# Mutating an antibody Fv against a DUF192 protein

The target, a DUF192 domain-containing protein from Pseudomonadaceae (possibly one domain of it): MSAPIRPVQVWRGDRLLVELQLFRAFSPWQRARGLLGRPSPGALQGHWLQPCNAVHSWFMGYAIDLLFLDASGRVIKRVVALQPWRMAACRHARSVIELAAGEARRLSIEEGDLCLSAP

The starting Fv: VH: EVQLVESGGDLVKPGGSLKLSCAASGFTFSDYFMSWVRQTPDKRLEWVATISLVGSSTYYPDTVKGRFTISRDNAKNTLYLQMSSLKSEDTAMYYCTRDGEDESGLEIGFAYWGQGTSVTVSS VL: NIMMTQSPSSLAVSAGEKVTMNCKSSQSHYYDGGVRNYLAWYQQKPGQSPKLLIYWESTRASGVPDRFTGSGSGTDFTLTISSVQTEDLAVYYCHQSVGADSETFGGGTKLEIK

Computed backbone of the complex, before any changes:
């Protein structure tokens, strides 16, 4: 029932911007749960839900940042501070990274950046 | 009020080129995926191209890949479709569409459509 | 690519009647922990652009009357109009989005009012 936390590199072109430590959620249950019942992630921490193309914040007690990724791991949509009891969705997305609210802006992660799991 | 106004449709010969424009107003243009969808004379709807918010990603079906280029100018609130190597089967009404219904950015489908611009490819 | 097959291709009914039209996808999709099925229905009245009616199989778009109901799962989807009105004369298209490069419309069902 656990997925390992793995380093995930965020690239802009050929420049490494940051390395995140993401819990990889692959099972339907892990993906449906997301951050439910967990404290907000810390700096550089979060969850990577695969596959995923829609996220809700029902029953959440805090806001979160979302990065919607295409099949190649490219950020195609950024949602900043999704409030509790809301939804975000992108039909073009294949996965979603969940971060603490404000983290996407603090780390300057933008559309077009490439998220790769380190080997 | 969301408005999408296409222009640039014309009669062109096979092998020719044409650039379509779509002027957008009434919403924050850079917050939405934008698409082109065409309707052929037999009334079939065909997706043609999609572009991400700042234009970092573009998507095409195989039928137009390599011949058509979608682009956007977010400073001018304008979507473009550059068409080249046109064929008779490209004859259609071309619609500009906005993905999603509101500013929340729910990318759920082709929520708003322009009036269309007509492209005819004939000798 | 995903193929979308609609039936019937056309039908004519009287105002007030219930109408059901069908859409079949060549591939099955089910909700699976954050993976929504982007199956939609569009209405195109004569001389007008298409209009989004239903998304995510059964969610009505803003301003769509509740006489329009989307249903189905897997490969088989239906649009139902519980009491057809004269302004419902249109062609109805289903559409499915699968991944970034698969946006497929059905061939349409033409609804006429007798």
């Amino acid at each position: 029932m656990s997925a390992p936390i793995r380093p995930v590199q965020v690239w802009r072109g050929d420049r490494l911007l940051v390395e995140l430590q993401l819990f990889r959620a692959f099972s339907p249950w892990q993906r449906a749960r997301g951050l439910l019942g967990r404290p907000s992630p810390g700096a550089l921490q979060g969850h990577w839900l695969q596959p995923c193309n829609a996220v809700h914040s029902w029953f959440m007690g805090y806001a979160i940042d979302l990065l919607f990724l295409d099949a190649s791991g490219r950020v195609i949509k950024r949602v900043v501070a999704l409030q509790p009891w809301r939804m975000a969705a992108c039909r073009h997305a294949r996965s979603v990274i969940e971060l603490a609210a404000g983290e996407a802006r603090r780390l300057s992660i933008e559309e077009g950046d490439l998220c790769l799991s380190a080997p | 009020e969301v408005q999408l106004v296409e222009s640039g449709g014309d009669l062109v010969k096979p092998g020719g080129s044409l650039k379509l424009s779509c002027a957008a107003s009434g919403f924050t243009f850079s917050d939405y995926f934008m698409s082109w969808v065409r309707q052929t004379p037999d009334k079939r709807l065909e997706w043609v191209a999609t572009i991400s918010l700042v234009g970092s990603s573009t998507y095409y079906p195989d039928t137009v890949k390599g011949r058509f280029t979608i682009s956007r100018d977010n400073a001018k609130n304008t979507l473009y479709l550059q068409m080249s190597s046109l064929k008779s089967e490209d004859t259609a009404m071309y619609y500009c569409t906005r993905d999603g219904e509101d500013e929340s950015g729910l990318e759920i489908g082709f929520a708003y459509w322009g009036q269309g611009t007509s492209v005819t490819v004939s000798s | 690519n995903i193929m979308m097959t609609q039936s019937p291709s056309s039908l004519a009914v009287s105002a007030g009647e219930k109408v059901t039209m069908n859409c079949k996808s060549s591939q099955s999709h089910y909700y699976d922990g954050g993976v929504r099925n982007y199956l939609a229905w569009y209405q195109q009245k004569p001389g007008q652009s298409p209009k989004l009616l239903i998304y995510w199989e059964s969610t009505r778009a803003s301003g769509v009357p509740d006489r329009f109901t989307g249903s189905g799962s897997g490969t088989d989807f239906t649009l139902t109009i519980s009491s057809v009105q004269t302004e419902d004369l249109a062609v109805y298209y289903c559409h499915q989005s699968v991944g970034a490069d698969s946006e497929t419309f059905g061939g349409g069902t033409k609804l006429e009012i007798k």

Numbering is sequential along each chain. Antibody residues are marked heavy or light, and unmarked residues are the target's.

The site includes basic R31, R74, K77, R91 and R94, acidic D70 and E111, nonpolar I76 and M87 through C90, and polar N53 and H92. All structures and binding effects come from evaluating modelled complexes, not from measurement. Each step mutates the template, the best design so far.

## Heavy Y59->R, heavy G109->T, light S97->D

Q: What follows from mutating CDR-H2, CDR-H3 and CDR-L3 together?

A: Predicted binding is improved, and this becomes the template. Light D97 forms a salt bridge with R91, where serine only packed, and heavy T109 rests against R91, which glycine hardly reached. Heavy R59 trades tyrosine's glancing contacts with D70 and I76 for a hydrogen bond to H92, despite like charges nearby at R91 and R94. This step cannot apportion the credit.

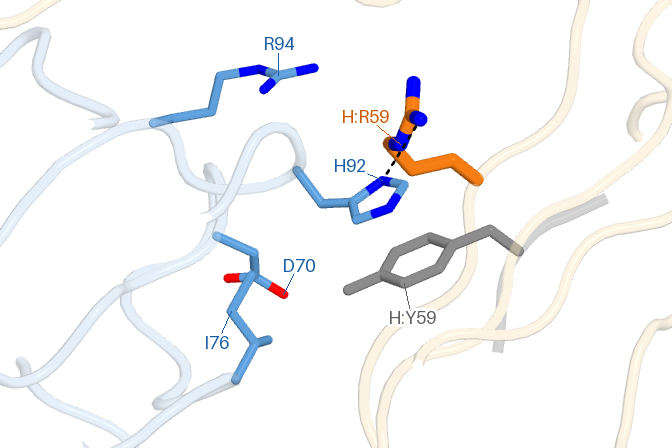
Heavy Y59->R, with the old side chain gray, the new one orange, and target D70, I76, H92 and R94 blue. Here and below, any dashes link polar atoms that lie close in one sampled model; the discussion ignores those that don't recur across predictions.

## Heavy R59->Y, heavy D99->E

Q: What if tyrosine returns while a CDR-H3 acid lengthens?

A: The variant scores far below the template. It cannot be placed reliably, so its contacts are unknown. The mutations disturb residues that hydrogen-bonded to H92 and paired with R91.

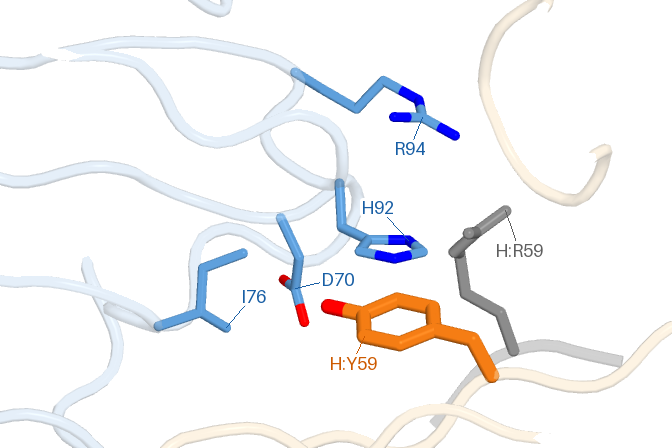
Heavy R59->Y beside target D70, I76, H92 and R94.

## Heavy F110->L, light R36->K, light Y38->E

Q: How do two CDR-L1 mutations fare alongside a smaller CDR-H3 residue?

A: They are expected to hurt. Light K36 loses arginine's backbone hydrogen bond with N53. Light E38 lies against R91 as tyrosine did, gaining no salt bridge despite its charge. Heavy position 110 only grazes R91 either way.

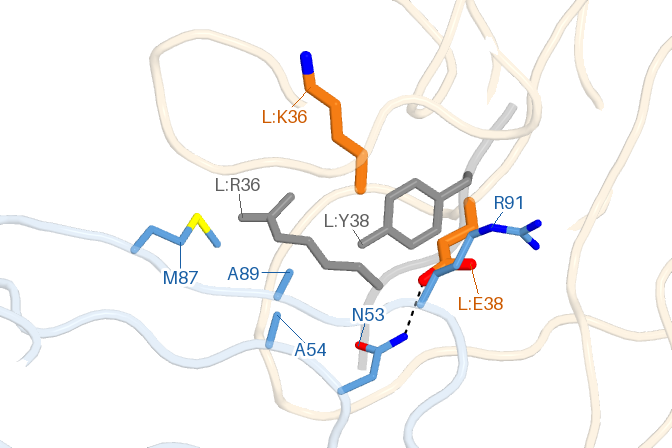
Light Y38->E and R36->K with target N53, A54, M87, A89 and R91.

## Heavy R59->Y, heavy T109->S, light S102->N

Q: What happens when tyrosine comes with two conservative CDR3 mutations?

A: Predicted binding is reduced. Heavy Y59 touches H92 without arginine's hydrogen bond, a plausible cause. Heavy S109 still meets R91, and light position 102 has no lasting contact before or after. New salt bridges from heavy E101 to K77 and heavy E107 to R91 do not compensate.

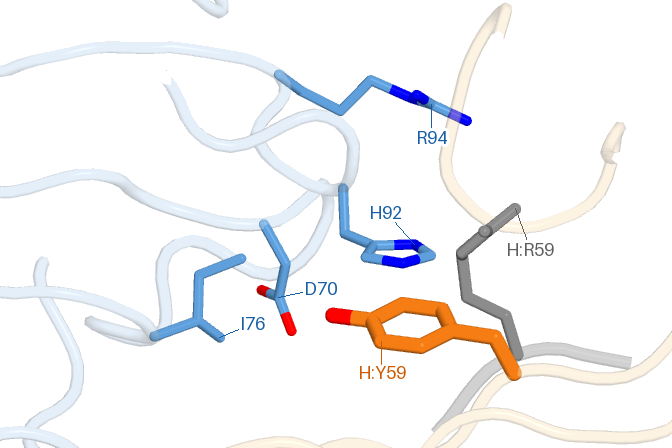
Heavy R59->Y among target D70, I76, H92 and R94.

## Heavy T50->Q, heavy R59->M, heavy L106->M

Q: Do a glutamine and two methionines suit the heavy loops?

A: This is expected to be a much weaker binder, and no dependable pose emerges. In the template, heavy T50 and R59 both engage H92, while heavy L106 meets M87. Methionine cannot replace arginine's hydrogen bond, and glutamine may crowd H92.

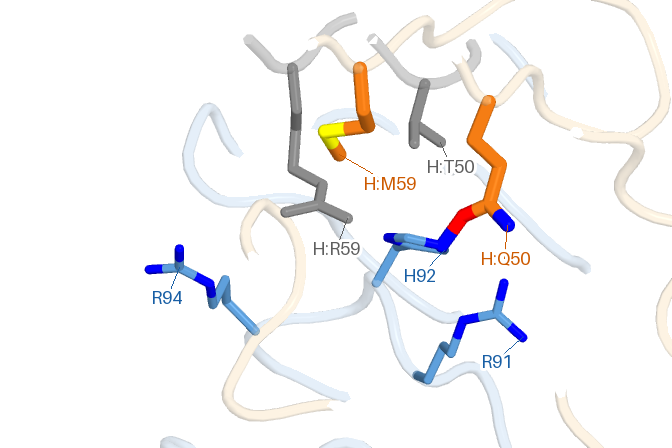
Heavy R59->M and T50->Q near target R91, H92 and R94.

## Heavy D99->T, light G34->R

Q: What comes of removing a CDR-H3 acid and adding a CDR-L1 arginine?

A: Predicted binding is sharply reduced, with the complex left uncertain. Threonine lacks the charge for heavy D99's salt bridge to R91. Light G34 made backbone-to-backbone hydrogen bonds with N53 and A54, a close approach that a long side chain could obstruct.

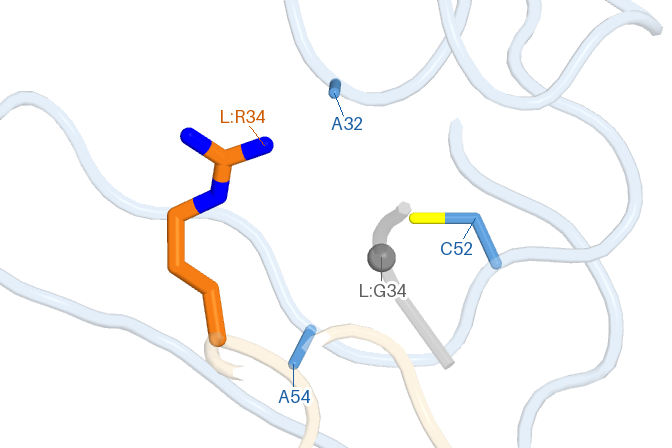
Light G34->R, laid onto the template's pose, with target A32, C52 and A54.

## Heavy E107->Y, light R36->Y

Q: How do tyrosines perform in CDR-H3 and CDR-L1?

A: The pair scores far below the template. Heavy Y107 still covers A89, C90 and R91 but loses glutamate's hydrogen bond to the R91 backbone. Light Y36 keeps the backbone bond with N53 and adds packing against A54 and M87. Losing a hydrogen-bonding acid beside R91 may outweigh that extra contact.

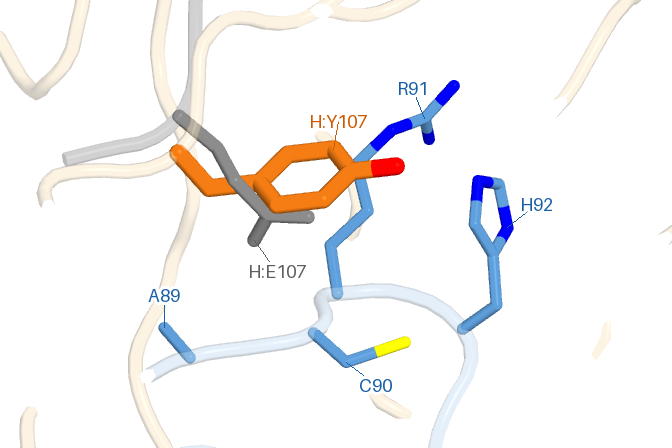
Heavy E107->Y with target A89, C90, R91 and H92.

## Heavy S56->F, heavy D99->S

Q: What about an aromatic ring in CDR-H2 and a serine in CDR-H3?

A: These are expected to hurt badly, and the model finds no trustworthy placement. Serine removes a charge that paired with R91, while phenylalanine may be too bulky where heavy S56 sat against R74.

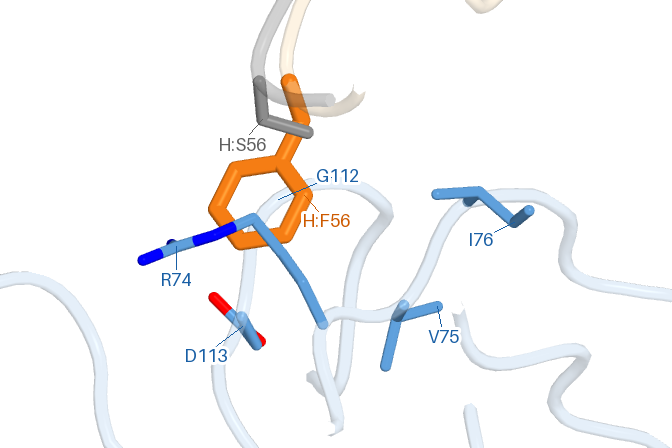
Heavy S56->F, laid onto the template's pose, near target R74, V75, I76, G112 and D113.

## Heavy F33->H, heavy S52->N, heavy E107->G

Q: What does one mutation in each heavy CDR do?

A: Predicted binding is greatly reduced, and the new contacts cannot be read with confidence. Heavy F33 nestled against I76, C90 and H92, with heavy S52 also on I76, so more polar replacements may suit this patch poorly. Glycine removes the side chain that bonded to the R91 backbone.

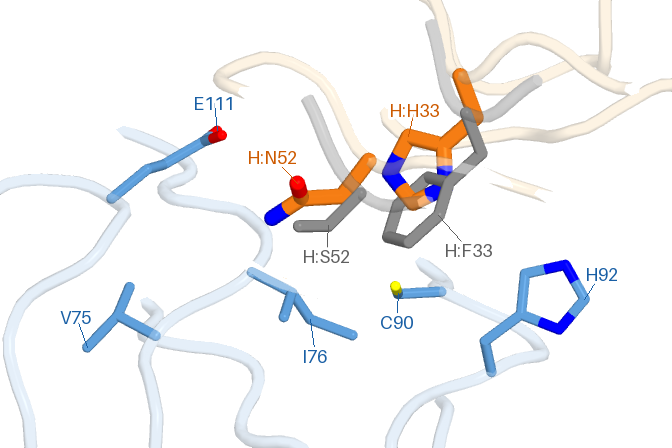
Heavy F33->H and S52->N with target V75, I76, C90, H92 and E111.

## Heavy E107->D, light N37->K

Q: What if a CDR-H3 acid shortens and CDR-L1 gains a lysine?

A: The variant scores above the template and replaces it. Heavy D107 preserves glutamate's packing and its bond to the R91 backbone, while light position 37 makes no stable contact in either form. Elsewhere, heavy D99 gains a hydrogen bond to H92 and heavy E101 a salt bridge to K77. The shorter acid may let CDR-H3 settle better, though the lysine could contribute.

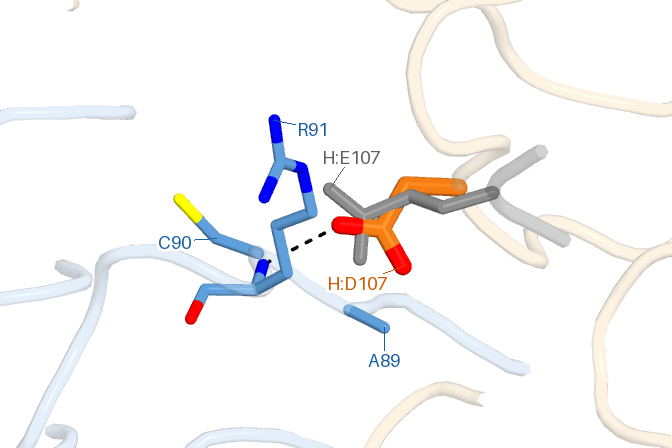
Heavy E107->D beside target A89, C90 and R91.

## Heavy L53->P

Q: How does a proline fare in CDR-H2?

A: It is expected to help, and it joins the template. Leucine leaned on E111, whereas proline only brushes I76 and E111. Heavy D107 also loses its packing with A89, and light D32 its backbone bond with R31. The contacts do not explain the gain; proline may stiffen the loop in a useful shape.

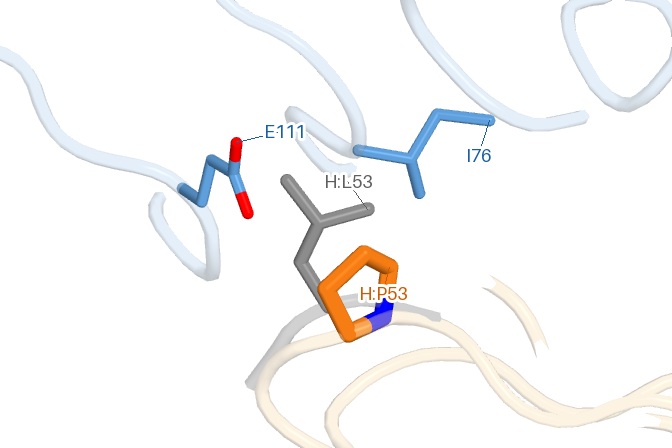
Heavy L53->P near target I76 and E111.

## Heavy F33->I, heavy V54->H

Q: What results from isoleucine in CDR-H1 and histidine in CDR-H2?

A: A much weaker binder is expected. Heavy I33 keeps H92 but loses I76 and C90, suggesting that phenylalanine's broad nonpolar ring is needed to span them. Heavy H54 retains valine's contact with E111 and adds a backbone hydrogen bond, without rescuing the pair.

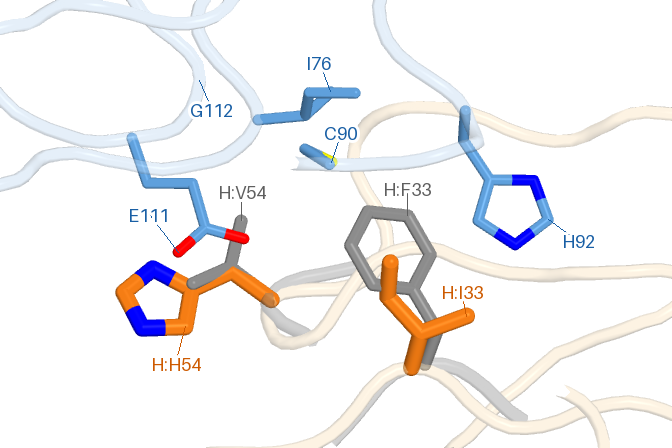
Heavy F33->I and V54->H with target I76, C90, H92, E111 and G112.

## Heavy S52->G, heavy S57->R

Q: What if two CDR-H2 serines become glycine and arginine?

A: The design scores far below the template, with no reliable binding arrangement. Heavy S52 only skimmed I76, but heavy S57 hydrogen-bonded to D70. Arginine complements that acid in charge, yet may not fit where serine did.

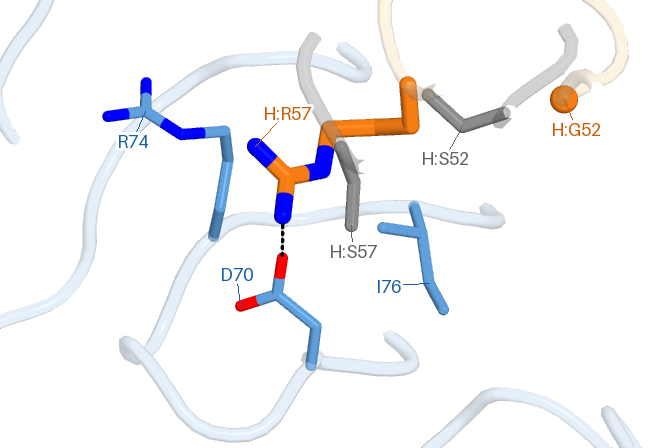
Heavy S57->R and S52->G near target D70, R74 and I76.

## Heavy R59->Y

Q: What does this CDR-H2 reversion do alone?

A: Predicted binding is reduced, so arginine stays. Tyrosine hydrogen-bonds to D70 but merely packs against H92. Heavy D99 also loses its bond to H92, and light D32 its salt bridge to R31. Arginine's bond to H92 thus appears worth the nearby positive charges. The milder loss here, although on a later template, suggests that heavy D99->E contributed to the second step's large drop.

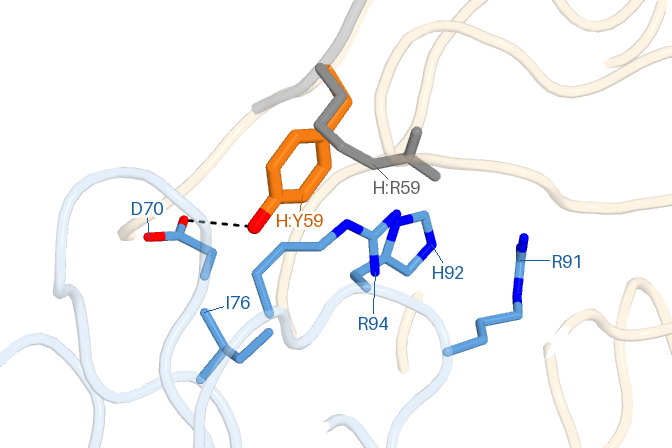
Heavy R59->Y with target D70, I76, R91, H92 and R94.

## The resulting design

The best design overall: VH: EVQLVESGGDLVKPGGSLKLSCAASGFTFSDYFMSWVRQTPDKRLEWVATISPVGSSTRYPDTVKGRFTISRDNAKNTLYLQMSSLKSEDTAMYYCTRDGEDESGLDITFAYWGQGTSVTVSS VL: NIMMTQSPSSLAVSAGEKVTMNCKSSQSHYYDGGVRKYLAWYQQKPGQSPKLLIYWESTRASGVPDRFTGSGSGTDFTLTISSVQTEDLAVYYCHQDVGADSETFGGGTKLEIK

It carries heavy L53->P, Y59->R, E107->D and G109->T with light N37->K and S97->D. It scores far above the start, and its interface is confidently modelled.

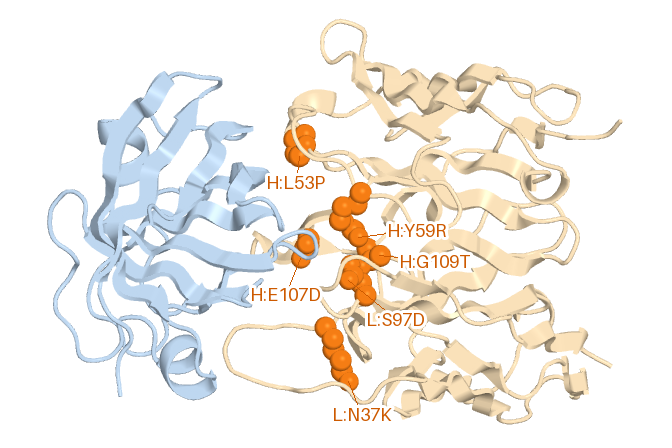
The final complex, with the target pale blue, the binder pale orange and side chains that differ from the start as orange spheres.

## What this target wants

The predictions favor acids around R91: heavy D99, light D97 and light E103 form salt bridges, while heavy D107 bonds to its backbone. Further out, heavy E101 pairs with K77, light D101 with R94, and light D32 with R31.

They also favor a nonpolar aromatic at heavy 33 across I76, C90 and H92, arginine at heavy 59 for bonding to H92, and proline at heavy 53. Only the last two were tested singly. Light G34 and R36 hold the N53 region through backbone hydrogen bonds.

Judging from combined mutations, the predictions disfavor replacing heavy D99, even with glutamate, removing the acid at heavy 107, or putting bulky side chains at heavy 56, heavy 57 or light 34.